# Antibody Fv mutations against a PilZ domain-containing protein

The target is a PilZ domain-containing protein from Alphaproteobacteria.

Target sequence: MRPCVNFGSNLAYSEIRREGREDVYYRARAFGPDAKQLNFIIVNISPHGLMARCDDAFETGARIRVVLPHAGTVVADVRWALGGRIGCQFERAIDLASYYELISTMVKAK

Starting Fv, with heavy (HC) and light (LC) chains each numbered sequentially: VH: EVQLVESGGGLVKPGGSLKLSCTASGFTISNAFMSWVRQTPEKRLEWVAFIIVRINYKYYPDTVKGRFTISRDNAENTLYLQMSSLKSEDTAIYYCARVKKGTPTYWGLGTTLTVSS VL: DIQMTQSPSSLSASLGGRVTITCKASQDIRKRLAWYQHKPGKGPRLLIHYASTLQPGIPSRFSGSGSGRDYSFSISNLEPEDVATYYCLQTYLSVSFGAGTKLELK

Predicted starting complex, target first:
Amino acid sequence: MRPCVNFGSNLAYSEIRREGREDVYYRARAFGPDAKQLNFIIVNISPHGLMARCDDAFETGARIRVVLPHAGTVVADVRWALGGRIGCQFERAIDLASYYELISTMVKAK
Amino acid sequence: EVQLVESGGGLVKPGGSLKLSCTASGFTISNAFMSWVRQTPEKRLEWVAFIIVRINYKYYPDTVKGRFTISRDNAENTLYLQMSSLKSEDTAIYYCARVKKGTPTYWGLGTTLTVSS
Amino acid sequence: DIQMTQSPSSLSASLGGRVTITCKASQDIRKRLAWYQHKPGKGPRLLIHYASTLQPGIPSRFSGSGSGRDYSFSISNLEPEDVATYYCLQTYLSVSFGAGTKLELK
């Protein structure tokens, strides 16, 4: 695994909850505040939030919906957007049971 | 008729090492979520290791991180806990458990580790 | 970290009676709470998960309830086999156990 979960910047909520983040590469269905479907590739995730590649522009505090395996559709608040990436905090943390099933789905068998 | 049988406990001096085993029957661990949980002499229960076996995803609390390693041998249907730099506060009964829906659901009978001078 | 405060630490009750044990979480755990029975020389036995769902094979005299931060576990019609230590466990974010409740018969 080559990519680092840490991009060297102090991201507000994602920095506080950095422990437990898992590197992934998962194309998810996601929808902006206007219900427009986004190009959305999750590159890391934790029970509290995610970082994704997404070309759309959002203001801090924008709410998006992301369809996640085993956790259903979650509401994520955009905390930052820079350089084709966005960092989001989930409105409600994913419970551990759903989260472990989720990463078992997103990560290939080893 | 899930069964988990722990072994390998014993008496170890502080700073020592010990490897626990847990042999499973009635299910295949390769697709299971497994954990080690210990009961201290004060009767407190503490999680000490977790594994999603299929993807080799491992998680530890800060109290044991860097000293304990969970692992498995799928061919032997066996889970391991390698413990090093043992301290007196690691004295406990160690249980192997199968985790279902986020909850340790099937448990072994435990194996006892005593860390004493 | 989510702290679980389990009460009481011990209790004594008569055969055929009813007891109630509580666990309070330091934050909302959305019913991700289990109850275990533990007897010496055996592994813990899962009685209830998701706050109120009885495990297969567990007698209906065991029950659980609660939501948010506040959870209760009850045993009705106490039998000698119920002498044990009981633990709650939250599995919402991090894993943490209550300190346990030792049940004895009078």

All structures here are computed, and every statement about binding rests on a prediction for the interface, not a measurement.

## 1. HC Arg54 to Leu

Mutating HC Arg54 to Leu is expected to reduce affinity sharply. In CDR-H2, the arginine hydrogen-bonds to target Ser104, rests against Ala109 and pairs backbones with Lys110. Leucine has no side-chain donors, and the mutant cannot be placed reliably on the target.

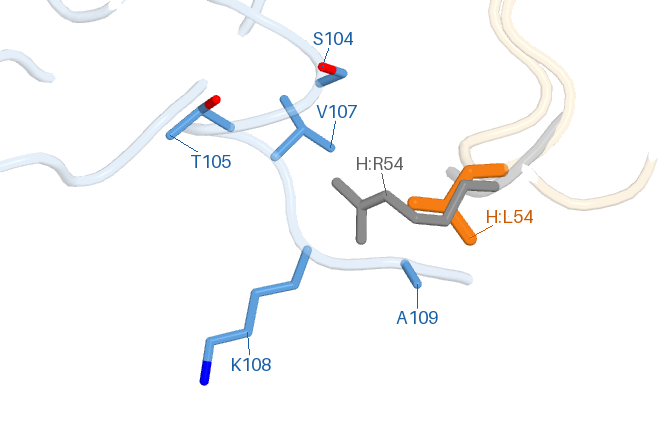
HC Arg54 to Leu near target Ser104, Val107 and Ala109, with the old side chain gray, the new one orange and target residues blue. The close-ups each come from a single predicted structure, whose polar contacts are dashed; the description keeps to bonds found in a majority of the models.

## 2. HC Thr103 to Leu

With Leu replacing HC Thr103, the design scores above the parent sequence and takes its place. Neither residue at this CDR-H3 position holds a steady target contact. Elsewhere, HC Arg72 gains a hydrogen bond to the target's Lys110 backbone, so the benefit may be indirect.

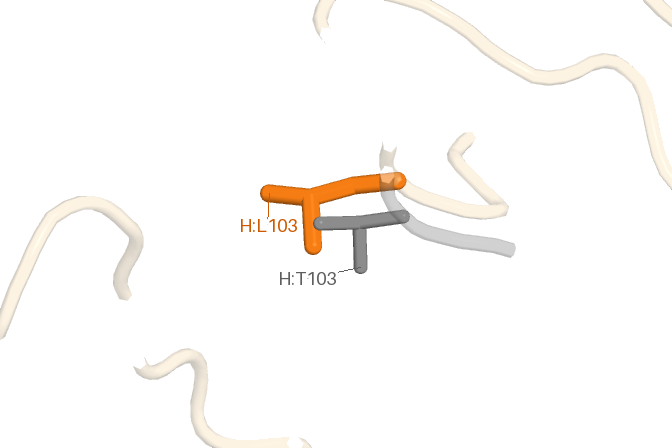
HC Thr103 to Leu, with no target residue close enough to draw.

## 3. HC Arg54 to Asp

HC Arg54 to Asp scores far below the parent sequence. Aspartate forms a salt bridge with target Lys108 but surrenders the arginine's contacts with Ser104, Val107, Ala109 and Lys110. The HC Arg72 bond and some packing by HC Ile52 and LC Leu93 also disappear. The new charge pair apparently cannot replace bonds to the target backbone.

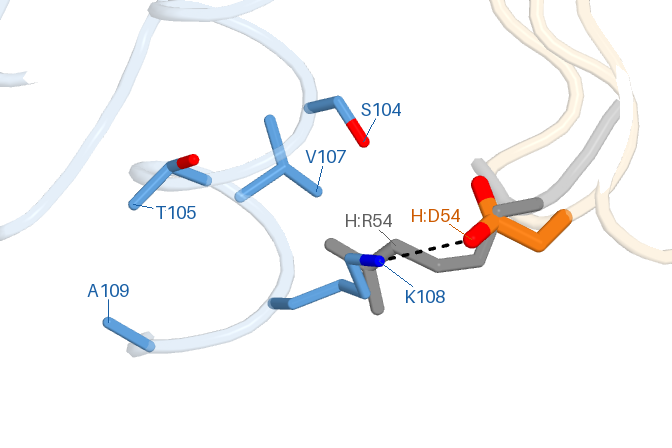
HC Arg54 to Asp near target Ser104, Val107 and Lys108.

## 4. HC Arg54 to Asn

A large drop in affinity is also expected for HC Arg54 to Asn. Asparagine only grazes target Ser104 and Ala109, and the HC Arg72 bond is lost. Although it can donate hydrogen bonds, it is probably too short to reach the carbonyls that arginine engages.

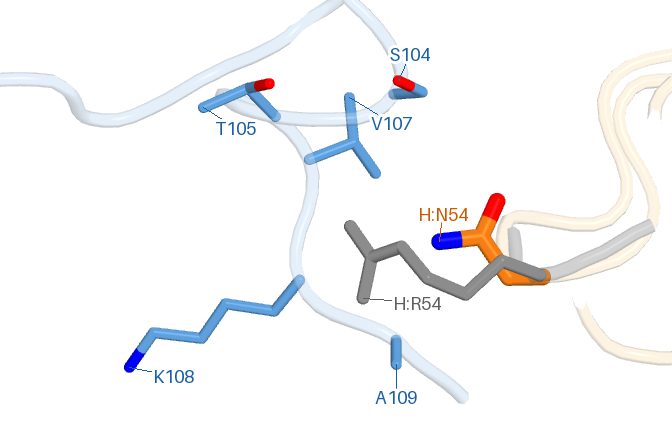
HC Arg54 to Asn near target Ser104, Val107 and Ala109.

## 5. LC Tyr92 to Leu

Changing LC Tyr92 to Leu is expected to reduce affinity. This CDR-L3 position still lies against target Asp95 and pairs backbones with Leu96. Neighboring LC residues gain hydrogen bonds, while LC Leu93 shifts from target Ala93 to His48 and HC Arg72 releases Lys110. These mixed changes do not clearly explain the decline.

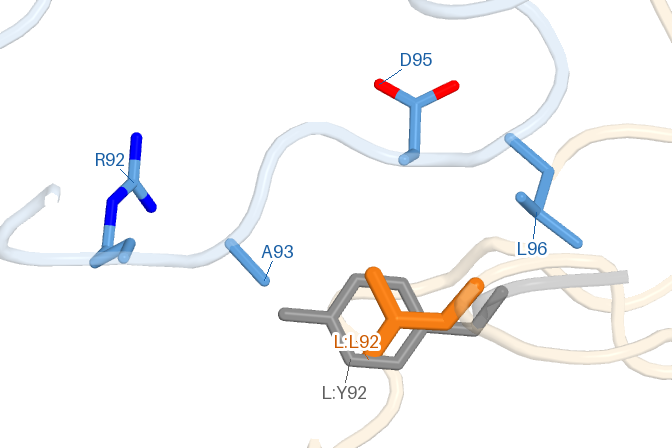
LC Tyr92 to Leu near target Asp95 and Leu96.

## 6. HC Tyr57 to Arg

HC Tyr57 to Arg is expected to enhance affinity and is carried forward. The CDR-H2 tyrosine lies against target Glu22, Tyr100 and Ile103. Arginine instead forms a salt bridge with Glu22, hydrogen-bonds to the Asp23 backbone and contacts Val107. HC Tyr59 also gains a bond to Glu22, and HC Ile52 and Arg54 engage target Ser104 more fully. A long cation plausibly suits this acidic loop better than a ring.

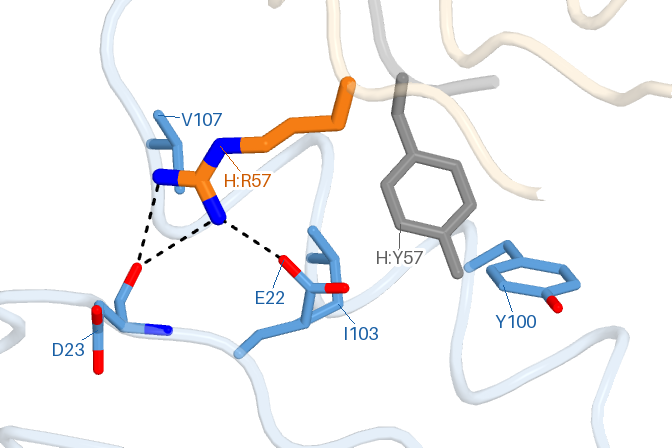
HC Tyr57 to Arg near target Glu22, Asp23 and Val107.

## 7. HC Arg54 to Lys, LC Thr91 to His, LC Leu93 to Arg

Combining HC Arg54 to Lys, LC Thr91 to His and LC Leu93 to Arg scores below the parent sequence. Lysine preserves much of the arginine's network but loses the bonds to the target's Val107 backbone and Ser104 side chain. Both new LC residues merely brush the target, and HC Arg57 lets go of target Asp23 and Val107. The cost cannot be assigned to any one mutation.

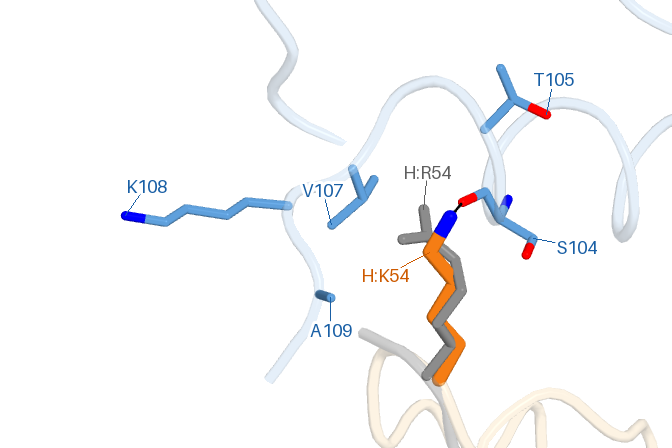
HC Arg54 to Lys near target Ser104, Val107 and Ala109.

## 8. LC Tyr92 to Arg

Arg in place of LC Tyr92 is expected to reduce affinity. It keeps the backbone pairing with target Leu96 and adds a bond to the Ala93 backbone, while both it and LC Arg30 form salt bridges with Asp95. The added contacts leave the lower result unexplained.

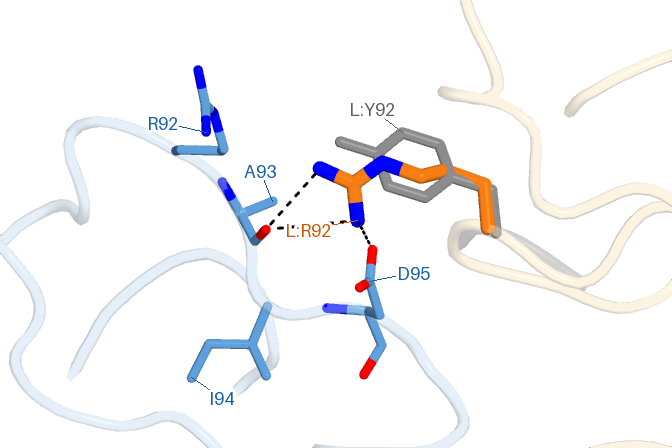
LC Tyr92 to Arg near target Ala93 and Asp95.

## 9. HC Phe33 to Tyr, Phe50 to Asn, Arg54 to His

The design with HC Phe33 to Tyr, Phe50 to Asn and Arg54 to His scores far below the parent sequence. No dependable binding arrangement emerges. In the parent, both phenylalanines press against target Tyr100, and HC Phe33, in CDR-H1, also covers Glu101 and Ser104. Making this patch more polar may hurt, but losing HC Arg54 could suffice.

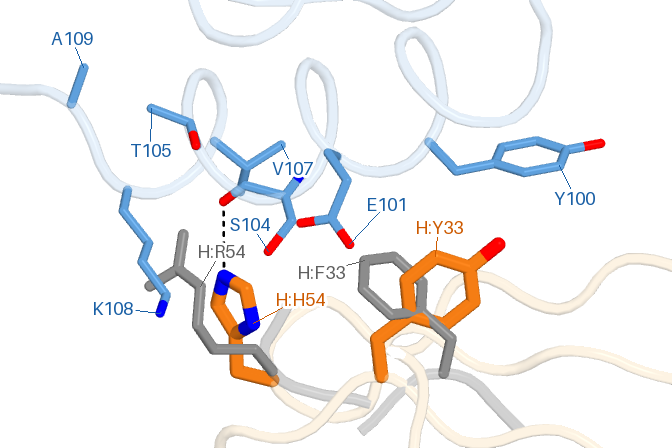
HC Arg54 to His and Phe33 to Tyr near target Tyr100, Glu101 and Ser104.

## 10. LC Thr91 to Ser

LC Thr91 to Ser scores level with the parent sequence and is not retained. Both residues make only glancing contact with target Leu96, so the threonine methyl group seems to contribute little.

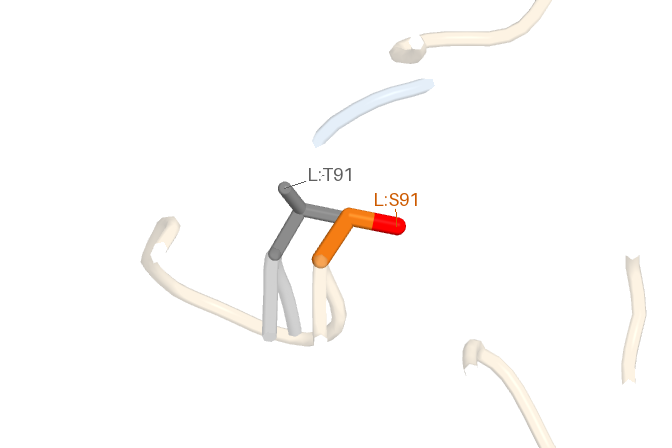
LC Thr91 to Ser, with no target residue within drawing range.

## 11. HC Ile55 to Trp, LC Arg30 to Glu, LC Arg32 to Glu

Together, HC Ile55 to Trp, LC Arg30 to Glu and LC Arg32 to Glu are expected to reduce affinity greatly. The mutant's position on the target is uncertain. Tryptophan may crowd the site where HC Ile55 meets target Ile103 and Val107. In CDR-L1, Glu30 would relieve a like-charge pairing with target Arg92, but Glu32 would turn a salt bridge with Asp95 into repulsion. These effects are not separated.

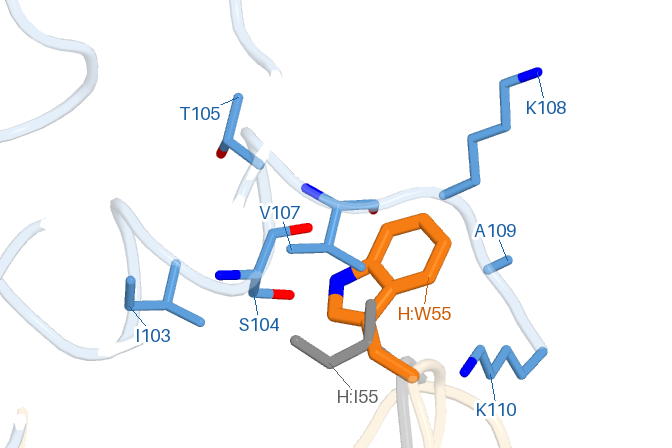
HC Ile55 to Trp, overlaid on the earlier design's pose, near target Ile103 and Val107.

## 12. HC Phe33 to Lys, Phe50 to Asn, Arg57 to Ser

Mutating HC Phe33 to Lys, Phe50 to Asn and Arg57 to Ser puts the score far below the parent's. Each new residue finds a polar partner on the target: Lys33 pairs with Glu101, Asn50 with Tyr100 and Ser57 with Glu22. These bonds apparently fail to offset the combined loss of aromatic packing around Tyr100 and the arginine's salt bridge.

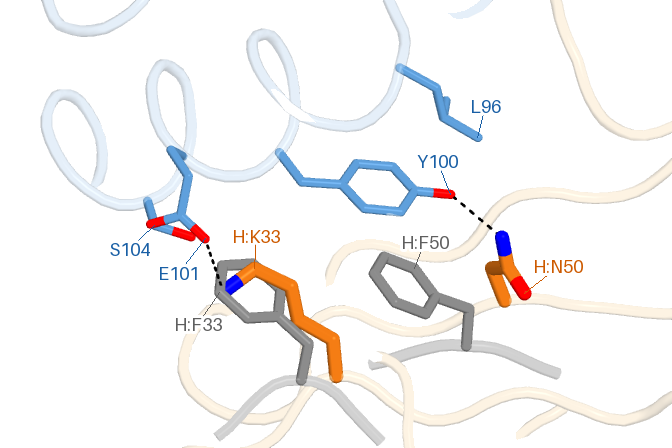
HC Phe33 to Lys and Phe50 to Asn near target Tyr100, Glu101 and Ser104.

## 13. LC Arg30 to Tyr

LC Arg30 to Tyr is expected to reduce affinity. Tyrosine stays against target Arg92 and removes the like-charge pairing. CDR-L3 gains contacts, but HC Ile52, Arg57 and Arg72 lose theirs with target Ser104, Asp23 and Lys110, respectively. These distant losses may outweigh the local relief.

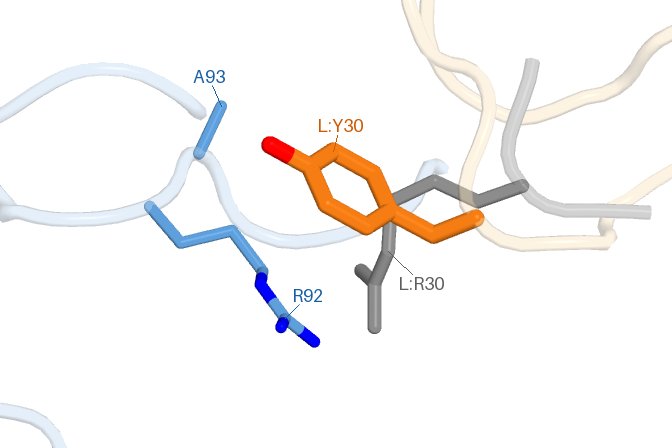
LC Arg30 to Tyr near target Arg92 and Ala93.

## 14. HC Lys101 to Arg, HC Gly102 to Leu, LC Thr91 to Ile

The combination of HC Lys101 to Arg, HC Gly102 to Leu and LC Thr91 to Ile scores above the parent sequence and replaces it. The original CDR-H3 residues only skim target Ala97. HC Arg101 now leans on Ala97 and hydrogen-bonds to Ser98, while HC Leu102 nestles against target Leu96, Ala97 and Tyr100. LC Ile91 remains marginal, and HC Arg54 loses its bond to the Ser104 side chain. Covering this nonpolar helix surface plausibly helps, although the mutations arrive together.

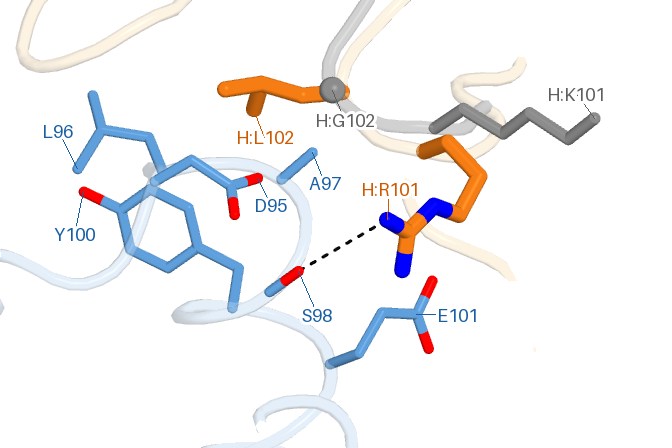
HC Gly102 to Leu and Lys101 to Arg near target Leu96, Ala97, Ser98 and Tyr100.

## 15. LC Arg30 to Tyr

On the updated parent sequence, LC Arg30 to Tyr is expected to leave affinity about unchanged and is not kept. Tyrosine now has no persistent target contact, so relief from repulsion by target Arg92 may be balanced by lost packing. The difference from design 13 suggests dependence on the surrounding sequence.

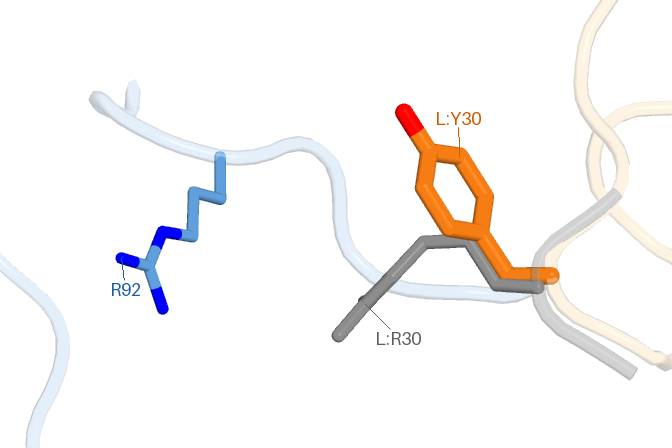
LC Arg30 to Tyr near target Arg92.

## 16. HC Arg101 to Lys

Reverting HC Arg101 to Lys scores about the same as the parent sequence, which stays in place. Lysine drops the bond to target Ser98 and only lightly contacts Ala97 and Glu101. That bond therefore seems dispensable, pointing to HC Leu102, LC Ile91 or both as the source of the gain in design 14.

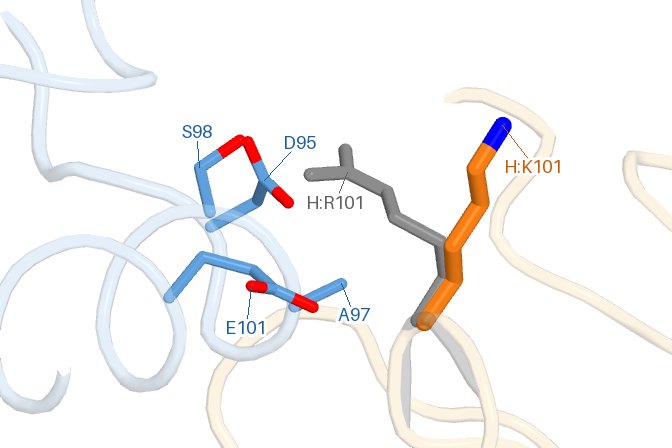
HC Arg101 to Lys near target Ala97, Ser98 and Glu101.

## 17. HC Asn56 to Gly, HC Arg101 to Lys, LC Tyr92 to Asp

Little change in affinity is expected from HC Asn56 to Gly, HC Arg101 to Lys and LC Tyr92 to Asp, and none is adopted. Glycine gives up contact with target Lys110, and lysine again loses Ser98. Aspartate no longer lies against target Asp95 but keeps the backbone pairing with Leu96. LC Arg30 moves from target Arg92 to the Ala93 backbone, which may offset these losses.

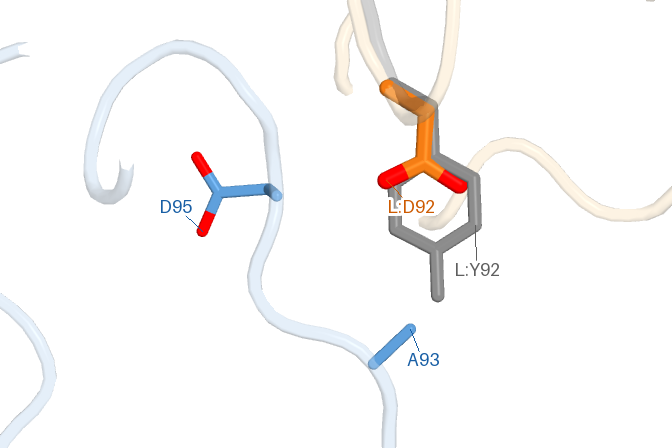
LC Tyr92 to Asp near target Ala93 and Asp95.

## What the predictions favor

Design 14 is the best overall, scoring far above the start with a confidently modelled interface. It carries HC Tyr57 to Arg, Lys101 to Arg, Gly102 to Leu and Thr103 to Leu, plus LC Thr91 to Ile.

Final sequence: VH: EVQLVESGGGLVKPGGSLKLSCTASGFTISNAFMSWVRQTPEKRLEWVAFIIVRINRKYYPDTVKGRFTISRDNAENTLYLQMSSLKSEDTAIYYCARVKRLLPTYWGLGTTLTVSS VL: DIQMTQSPSSLSASLGGRVTITCKASQDIRKRLAWYQHKPGKGPRLLIHYASTLQPGIPSRFSGSGSGRDYSFSISNLEPEDVATYYCLQIYLSVSFGAGTKLELK

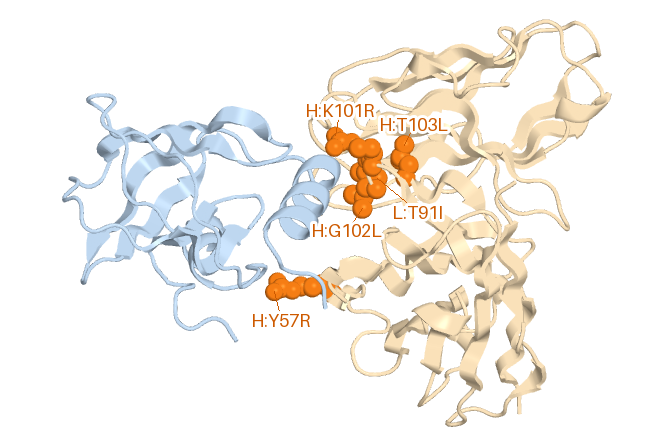
The final complex, with the target pale blue, the binder pale orange and side chains that differ from the start as orange spheres.

The predictions favor long, positively charged hydrogen-bond donors in CDR-H2: HC Arg54 for the target backbone at Ser104 and Val107, and HC Arg57 for the acidic Glu22–Asp23 loop. The target helix from Leu96 to Ser104 appears to suit nonpolar cover from HC Phe33, Phe50, Ile52, Ile55 and Leu102, although none is tested alone. HC Leu103 helps without steady contact, and HC position 101 accepts Arg or Lys. At the other edge, the best design keeps LC Arg32 paired with target Asp95 and LC Tyr92 backbone-bonded to target Leu96.

The predictions argue most strongly against replacing HC Arg54. They also disfavor Leu or Arg at LC position 92, and the combinations that put polar residues around target Tyr100 or join a bulkier HC residue 55 with an acidic CDR-L1. A new salt bridge alone is no assurance of higher predicted affinity.